# Tuning an antibody against a Paracoccaceae protein

The starting design is an antibody Fv modelled against a regulator of ribonuclease activity B domain-containing protein from Paracoccaceae, where it sits across a helical surface and a neighbouring loop. All structures and binding outcomes here come from computer prediction, not from measurement.

Target: MDLKQQKAETEQVFREIQSMESLPEKACINFQFVTDEPKADWDGFTEAAEAAGYTVEWYEADDEDDEDCLEITTGPVVLTFENLWAEEEKLTLMAAIYGFIADGWGFFEEE

Starting design: VH: QVQLVQSGAEVKKPGASVKVSCKASGYDFDDWKLHWVRQAPGQGLEWMGYIIAHFNVPKYNEKFKGKATMTSDTSASTAYMELSSLRSDDTAVYYCARELEPLGPFAYWGQGTTVTVSS VL: DIVMTQSPSTLSASVGDRVTITCKASQSISIYVAWYQQKPGKAPKLLISDASTLQSGVPSRFSGSGSGTEFTLTISSLQPDDFATYFCQQYIKNPTTFGQGTKLEIK

Co-folded model of the target and the binder:
């Protein structure tokens, strides 16, 4: 999937959510990354994301068809599509270097 | 066409520093690891670490932490490695290299930069 | 760190010979081994990736095999251009590590 298509898909989902809900002015954004690459560098990706100021959590698959994933969470940002995509694009490019694929996102208000 | 062109040979005294450059062309420099590999005279190859230009994130082989500093200049498509507090056993050829594919072996190599440290 | 041990350290052979160079890993590395050729004063050249995948432009007399901990590079009929030093590399785990090299010399 190229970045232009990914951006269009993220914008469509964001605008749909925006049309159905009142969005918070600020939110932390969490992104999920998965891999089926045996050489995937879990520690390298974690270290790079933490160095860039993100929080990283590793989730083990807990049912038969799920994959282990890395969840990467931003600090609070002004919740606009432009800021969401800026974070998603950055992390998607980083993930690919370590053998990971973007698998979704969400957001939540801090406190 | 991927090309890596390194700076020229250096002769240094013990205690000095040296900064080796590696200019990349033919690919999107920002989105790839740029590795550094050393080869002492008559010896094998040692991986020193890498830098990712887009994120300015280095990763060092523990053996070379404190000796090497890896940086990059994305506007110039150039990676740098600085060696500090040089000793005679830092005499080696230093290569930059790029992976064949992400997480792959090294398909593209610079021509090497010879650093000679003599007292 | 994963230690890659090559044998032999030096190999003398004649043009036309079949030669085999072995690389042993200190732990299983699946198929994630590469082989390089290096001539004096030159950078290494990637010959084989993933234990057996021949790189573009590399003569078909070169082949690789193995999995787990033991890997071989074979040259089926040695040519004058093949006299060089050969290195294996594992790239499953950082730090990526190389064998100490095998110098292939003309008899």
């Amino acid at each position: 999937m190229d970045l232009k298509q990914q951006k269009a898909e993220t914008e469509q989902v964001f605008r749909e959510i925006q049309s159905m809900e009142s969005l918070p002015e600020k939110a932390c954004i969490n992104f999920q990354f998965v891999t089926d690459e045996p050489k995937a560098d879990w520690d390298g990706f974690t270290e790079a994301a933490e160095a860039a100021g993100y929080t990283v959590e590793w989730y083990e698959a807990d049912d038969e068809d799920d994959e282990d994933c890395l969840e990467i969470t931003t600090g609070p940002v002004v919740l606009t599509f432009e800021n969401l995509w800026a974070e998603e694009e950055k992390l998607t490019l980083m993930a690919a270097i370590y053998g990971f694929i973007a698998d979704g996102w969400g957001f939540f208000e801090e406190e | 066409q991927v090309q890596l062109v390194q700076s020229g040979a250096e002769v240094k005294k013990p205690g000095a520093s040296v900064k080796v450059s590696c200019k990349a062309s033919g690919y999107d420099f920002d989105d790839w690891k740029l590795h550094w590999v050393r080869q002492a005279p008559g010896q094998g190859l040692e991986w020193m670490g890498y830098i990712i230009a887009h994120f300015n994130v280095p990763k060092y082989n523990e053996k070379f932490k404190g000796k090497a500093t890896m940086t990059s200049d994305t506007s110039a498509s150039t990676a740098y490695m600085e060696l500090s507090s040089l000793r005679s056993d830092d005499t080696a050829v230093y290569y930059c290299a790029r992976e064949l594919e992400p997480l792959g072996p090294f398909a593209y190599w610079g021509q090497g930069t010879t650093v000679t440290v003599s007292s | 760190d994963i230690v890659m041990t090559q044998s032999p350290s030096t190999l003398s052979a004649s043009v036309g010979d079949r030669v085999t160079i072995t690389c042993k890993a200190s732990q299983s590395i699946s198929i994630y081994v590469a082989w390089y050729q290096q001539k004096p004063g030159k950078a290494p050249k990637l010959l084989i990736s993933d234990a057996s995948t021949l790189q573009s432009g590399v003569p078909s007399r070169f082949s690789g095999s193995g999995s787990g901990t033991e890997f071989t590079l074979t040259i089926s009929s040695l040519q004058p251009d093949d006299f060089a030093t050969y290195f294996c590399q594992q790239y499953i785990k950082n730090p990526t590590t190389f064998g100490q090299g095998t110098k292939l010399e003309i008899k």

Residues are numbered sequentially along each chain. On the helical surface, heavy-chain Lys33 and Ile52 rest against target Ile97 and Tyr98, and heavy-chain Phe55 covers target Lys90, Met94 and Ile97. Heavy-chain Val57 meets target Ala48, and heavy-chain Lys59 forms a salt bridge with target Glu47. At the loop, heavy-chain Leu103 and light-chain Tyr32 and Tyr91 gather around target Lys39, while light-chain Asn94 hydrogen-bonds to target Asp41.

## Mutant 1

Q: Light-chain Tyr32 lies against target Pro38 and Lys39. What does Y32E do?

A: Predicted binding is far weaker, and no reliable bound arrangement emerges. Glutamate could in principle pair with the lysine, but it probably cannot replace a broad ring lying on proline and on lysine's hydrocarbon stem.

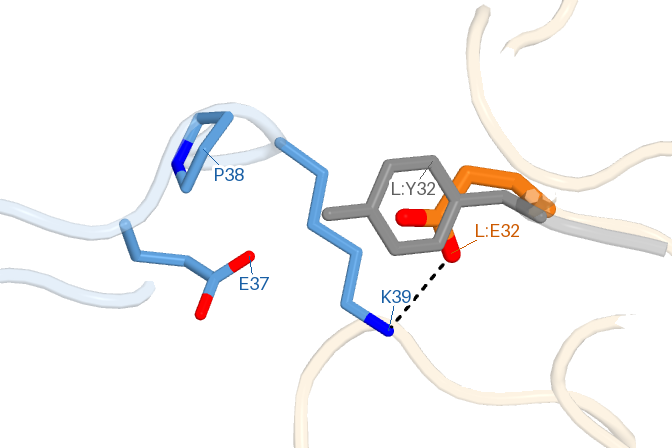
Light-chain Y32E, with the old side chain gray, the new one orange, and target Glu37, Pro38 and Lys39 blue. Only one of the repeated predictions is pictured each time, with dashes for its possible hydrogen bonds; some don't hold up in repeat predictions, and the text doesn't count them.

## Mutant 2

Q: What if the same ring beside target Pro38 and Lys39 becomes a neutral amide, through light-chain Y32N?

A: Predicted binding is weaker than for the starting design. Asn32 only grazes target Lys39, and light-chain Tyr91 loses its contact with that lysine. Asparagine seems too small and polar to support the loop.

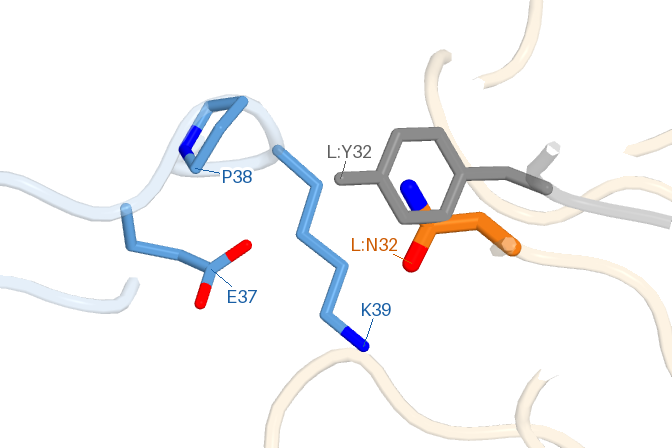
Light-chain Y32N beside target Glu37, Pro38 and Lys39.

## Mutant 3

Q: Heavy-chain Tyr50 grazes target Asp41 and Tyr98. Heavy-chain Leu103 nestles against target Lys39 and Tyr98, with a backbone hydrogen bond to the lysine. How does Y50F/L103I fare?

A: The pair weakens predicted binding. Phe50 leans on target Tyr98 and Ile103 keeps leucine's contacts, but heavy-chain Lys33 loses touch with that tyrosine. Either the missing hydroxyl or isoleucine's different branching could be responsible.

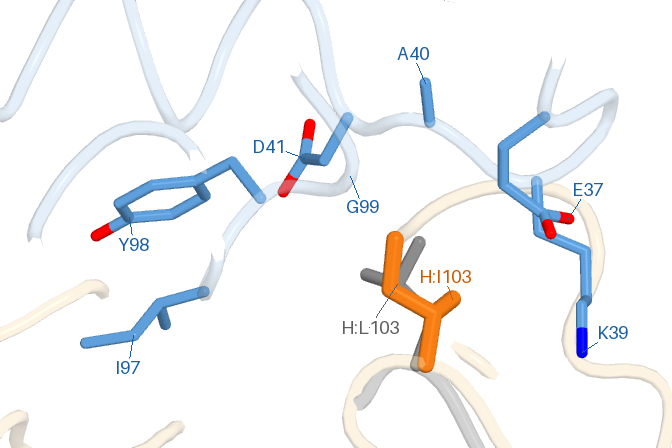
Heavy-chain L103I near target Lys39, Ile97 and Tyr98.

## Mutant 4

Q: Heavy-chain Phe55 covers target Lys90, Met94 and Ile97, and light-chain Tyr32 meets target Pro38 and Lys39. What follows from heavy-chain F55Q with light-chain Y32M?

A: Predicted binding is much weaker, and the antibody cannot be placed with confidence. Losing a ring on each side of the site probably removes too much packing, though neither mutation's share is known.

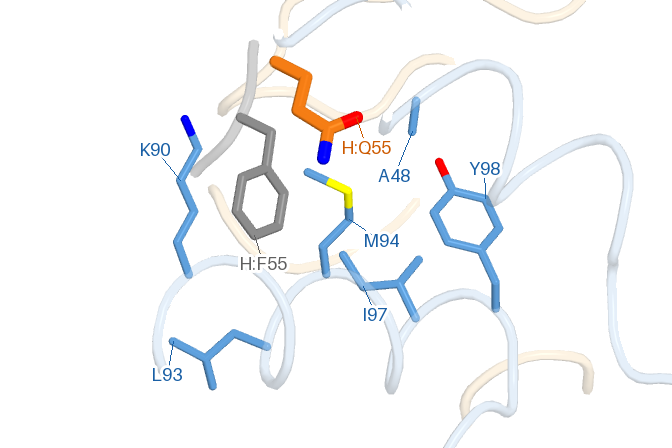
Heavy-chain F55Q near target Lys90, Leu93, Met94 and Ile97.

## Mutant 5

Q: Heavy-chain Asp30 has no lasting target contact, while light-chain Asn94 hydrogen-bonds to target Asp41. What happens with heavy-chain D30G and light-chain N94T?

A: Predicted binding is stronger, and this becomes the best design so far. Gly30 stays clear of the target, and Thr94 only brushes target Asp41. The contacts do not explain the gain, but the original hydrogen bond appears dispensable.

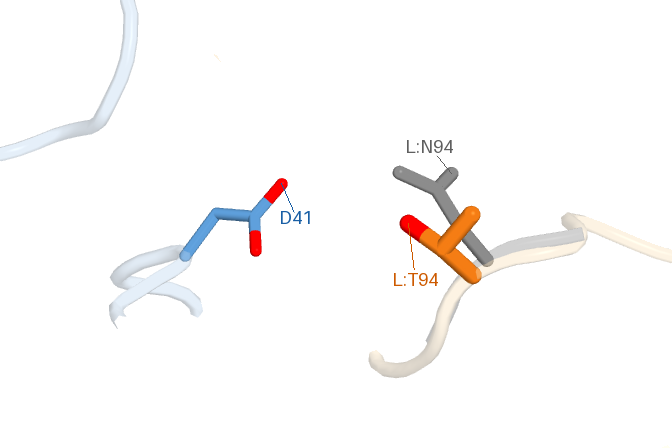
Light-chain N94T beside target Asp41.

## Mutant 6

Q: Heavy-chain Tyr50 lightly touches target Asp41 and Tyr98, as heavy-chain Gly104 does target Lys39. What does enlarging both with Y50W/G104Y do?

A: It gives weaker predicted binding than mutant 5. Trp50 remains a marginal contact, while Tyr104 and light-chain Ile92 now press against target Lys39. The added bulk may strain the antibody's loops enough to outweigh that packing.

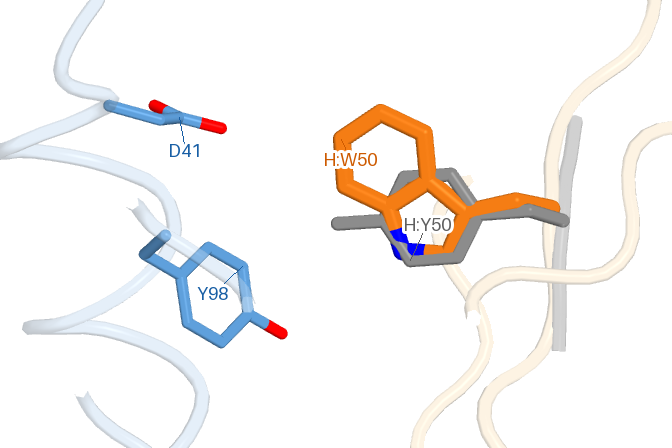
Heavy-chain Y50W with target Asp41 and Tyr98.

## Mutant 7

Q: Neither heavy-chain Asn56 nor heavy-chain Ala107 consistently touches the target. What is the effect of N56D/A107G?

A: Predicted binding is about the same, so mutant 5 stays in place. Neither new residue engages the target, which probably explains the tolerance.

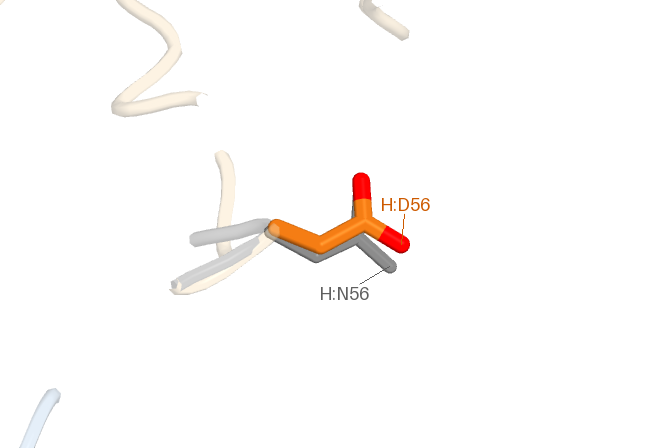
Heavy-chain N56D, with no target residue near enough to be drawn.

## Mutant 8

Q: Heavy-chain Tyr50 skims target Asp41 and Tyr98, and heavy-chain Leu103 sits against target Lys39 and Tyr98. How does Y50F/L103Q compare with mutant 5?

A: Its predicted binding is far weaker. Phe50 meets target Tyr98, Gln103 retains the packing and backbone hydrogen bond, and heavy-chain Glu101 even gains a salt bridge to target Lys39. These contacts do not account for the loss. One possible cost is shielding glutamine's polar amide from water.

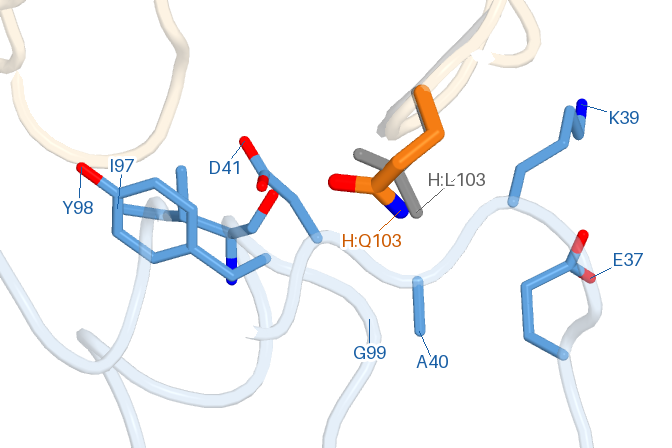
Heavy-chain L103Q near target Lys39, Ile97 and Tyr98.

## Mutant 9

Q: Light-chain Tyr32 rests on target Pro38 and Lys39, which light-chain Ile92 only just reaches. What does Y32F/I92L do?

A: Predicted binding hardly changes, and the pair is not kept. Phe32 preserves the ring's contacts, Leu92 settles against target Lys39, and heavy-chain Leu103 reaches target Glu37. The ring at light-chain position 32 seems to matter more than its hydroxyl.

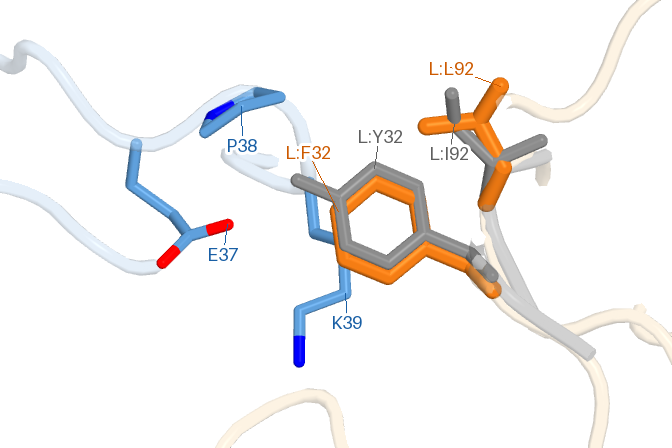
Light-chain Y32F/I92L beside target Glu37, Pro38 and Lys39.

## Mutant 10

Q: With heavy-chain Tyr50 brushing target Asp41 and Tyr98, and heavy-chain Leu103 against target Lys39 and Tyr98, what comes of Y50F/L103F?

A: Much weaker predicted binding results. Phe103 keeps the backbone hydrogen bond and spreads over target Glu37, Lys39, Tyr98 and Gly99. However, Phe50 has no lasting contact, and light-chain Tyr32 loses target Pro38. The bulkier Phe103 may push the target loop out of position, although its effect is not separated from that of Y50F.

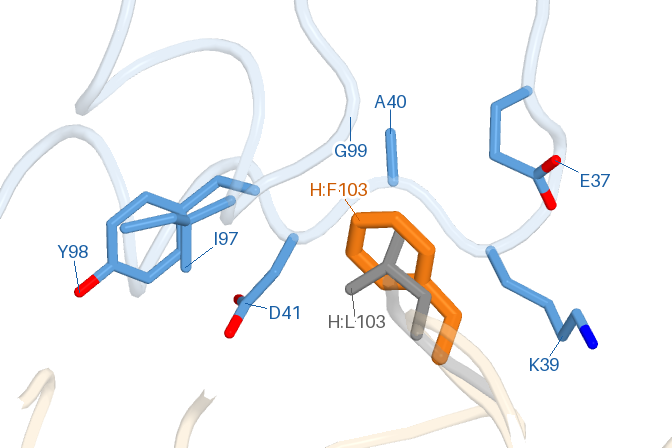
Heavy-chain L103F among target Glu37, Lys39, Tyr98 and Gly99.

## Mutant 11

Q: Heavy-chain Asp31 makes glancing contact with target Ile97. What does D31L do?

A: It strengthens predicted binding and is carried forward in the best design so far. Leu31 lies against target Leu93. Replacing a carboxylate with hydrocarbon probably suits this nonpolar helix face, and the gain belongs to this mutation alone.

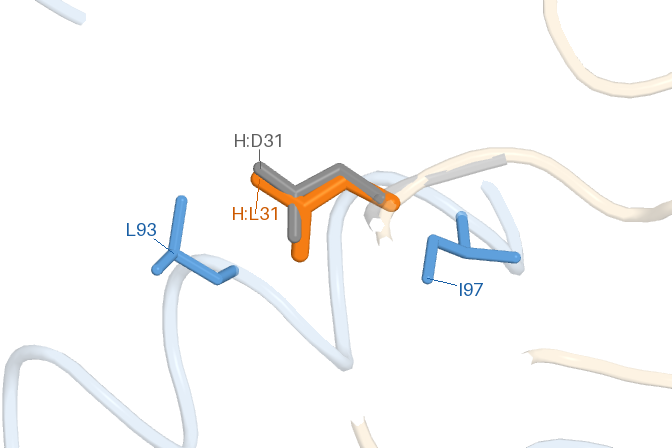
Heavy-chain D31L with target Leu93 and Ile97.

## Mutant 12

Q: Heavy-chain Pro58 has no persistent target contact, and light-chain Tyr32 lies on target Pro38 and Lys39. How does heavy-chain P58V with light-chain Y32F fare?

A: Predicted binding is stronger than for mutant 11, making this the best design so far. Val58 stays off the target and Phe32 touches what tyrosine did, so the contacts offer no explanation. Since mutant 9 carries Y32F without a gain, replacing the proline may help indirectly by relaxing the backbone.

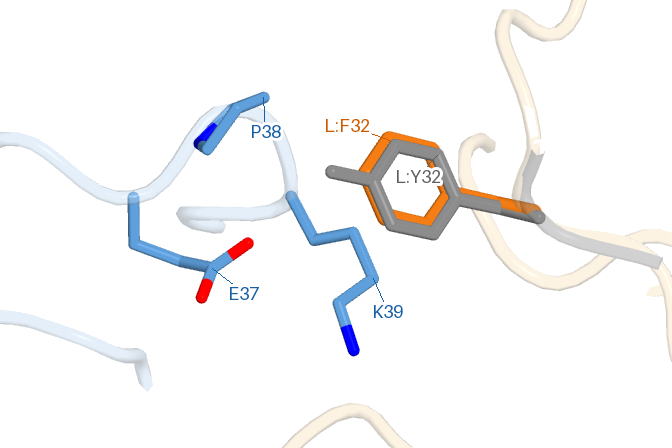
Light-chain Y32F beside target Glu37, Pro38 and Lys39.

## Mutant 13

Q: Heavy-chain Gly104 just reaches target Lys39. What happens with G104W?

A: Predicted binding stays level with mutant 12, and the mutation is not kept. Trp104 only skims the lysine, although heavy-chain Pro102 now meets target Ile97 and light-chain Ile92 meets target Lys39. There appears to be room for bulk here, but no net benefit.

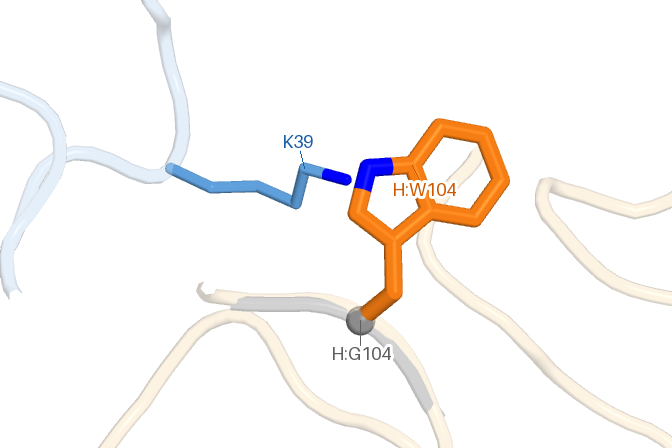
Heavy-chain G104W beside target Lys39.

## Mutant 14

Q: Heavy-chain Glu101 grazes target Lys39. Heavy-chain Leu103 makes a backbone hydrogen bond to that lysine and rests against it and target Tyr98. What does E101A/L103G do?

A: Predicted binding becomes weaker. Ala101 has no lasting contact, while Gly103 merely brushes target Lys39, without the hydrogen bond or the contact with target Tyr98. Losing leucine is the likelier cause, though E101A may contribute.

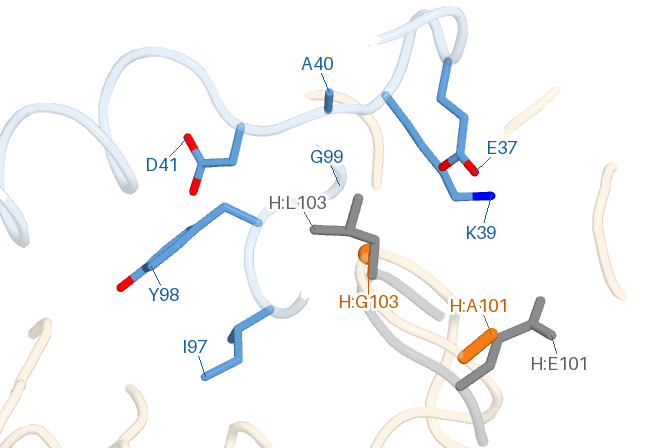
Heavy-chain E101A/L103G near target Glu37, Lys39 and Tyr98.

## Mutant 15

Q: Heavy-chain Asp28 makes no regular target contact, and light-chain Phe32 covers target Pro38 and Lys39. What follows from heavy-chain D28N with light-chain F32Y?

A: Predicted binding is essentially unchanged, so mutant 12 is retained. Asn28 stays off the target, and Tyr32 keeps the same contacts. This supports the inference that either ring serves here.

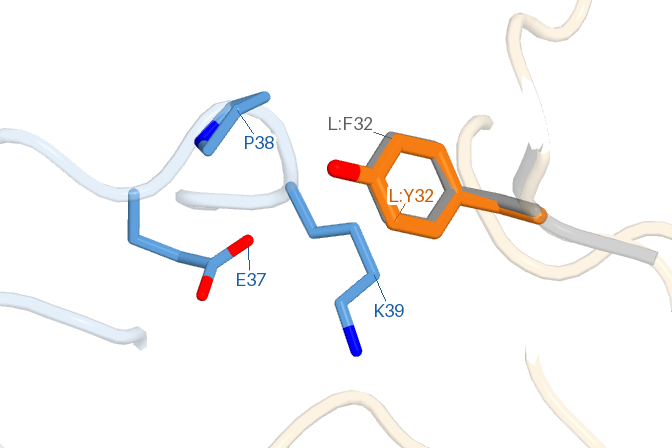
Light-chain F32Y beside target Glu37, Pro38 and Lys39.

## Mutant 16

Q: Heavy-chain Phe55 now spans target Lys90, Leu93, Met94 and Ile97. What is the effect of F55D?

A: Predicted binding is far weaker. Asp55 retains only target Met94, while target Tyr98 loses both its packing with heavy-chain Lys33 and a hydrogen bond with heavy-chain Tyr50. A short, charged side chain probably cannot cover this largely nonpolar patch, even with a lysine nearby.

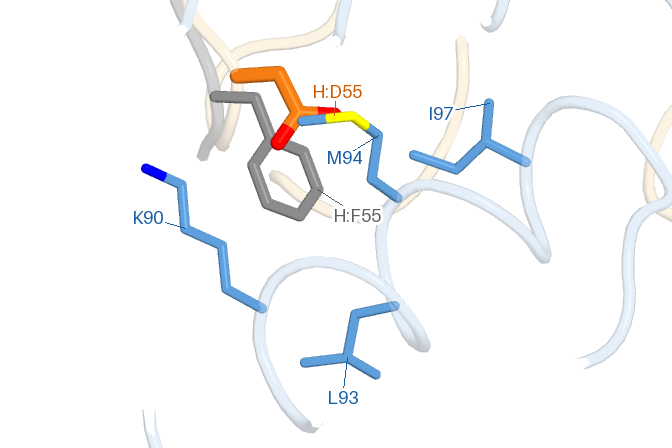
Heavy-chain F55D with target Lys90, Leu93, Met94 and Ile97.

## The resulting design

Mutant 12 is the best overall, with far stronger predicted binding than the start and a confidently modelled interface. It carries heavy-chain D30G/D31L/P58V and light-chain Y32F/N94T.

Final design: VH: QVQLVQSGAEVKKPGASVKVSCKASGYDFGLWKLHWVRQAPGQGLEWMGYIIAHFNVVKYNEKFKGKATMTSDTSASTAYMELSSLRSDDTAVYYCARELEPLGPFAYWGQGTTVTVSS VL: DIVMTQSPSTLSASVGDRVTITCKASQSISIFVAWYQQKPGKAPKLLISDASTLQSGVPSRFSGSGSGTEFTLTISSLQPDDFATYFCQQYIKTPTTFGQGTKLEIK

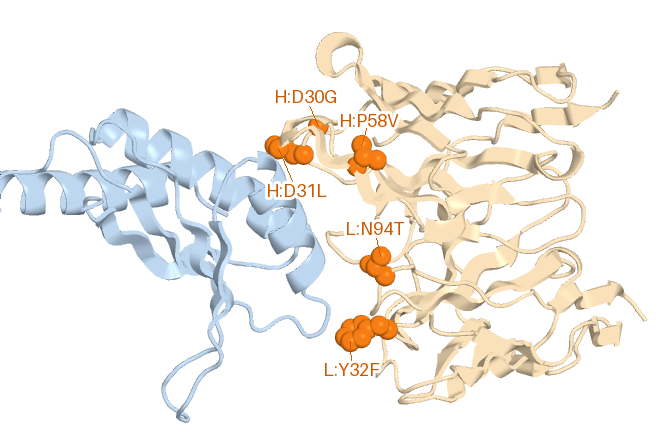
The final complex, with the target pale blue, the antibody pale orange and side chains that differ from the start as orange spheres.

## What this target wants from a binder

The predictions favor nonpolar cover for target Leu93, Met94 and Ile97, supplied by an aromatic ring at heavy-chain position 55 and leucine at heavy-chain position 31. Nearby, heavy-chain Lys33 and Ile52 lie against target Ile97 and Tyr98, and heavy-chain Tyr50 hydrogen-bonds to that tyrosine. Heavy-chain Val57 on target Ala48 and the salt bridge from heavy-chain Lys59 to target Glu47 persist, though no mutant tests them.

At target Pro38 and Lys39, the predictions favor phenylalanine or tyrosine at light-chain position 32, alongside light-chain Tyr91. They also favor leucine at heavy-chain position 103, bridging target Lys39 and Tyr98. Every mutant that replaces this leucine or heavy-chain Tyr50 has weaker predicted binding, although neither is ever changed alone.

The changes to avoid are charged or small polar replacements for the rings at heavy-chain position 55 and light-chain position 32. Extra bulk or an added salt bridge around target Lys39 brings no predicted gain in these mutants, which suggests that matching shape and polarity matters more than adding contacts.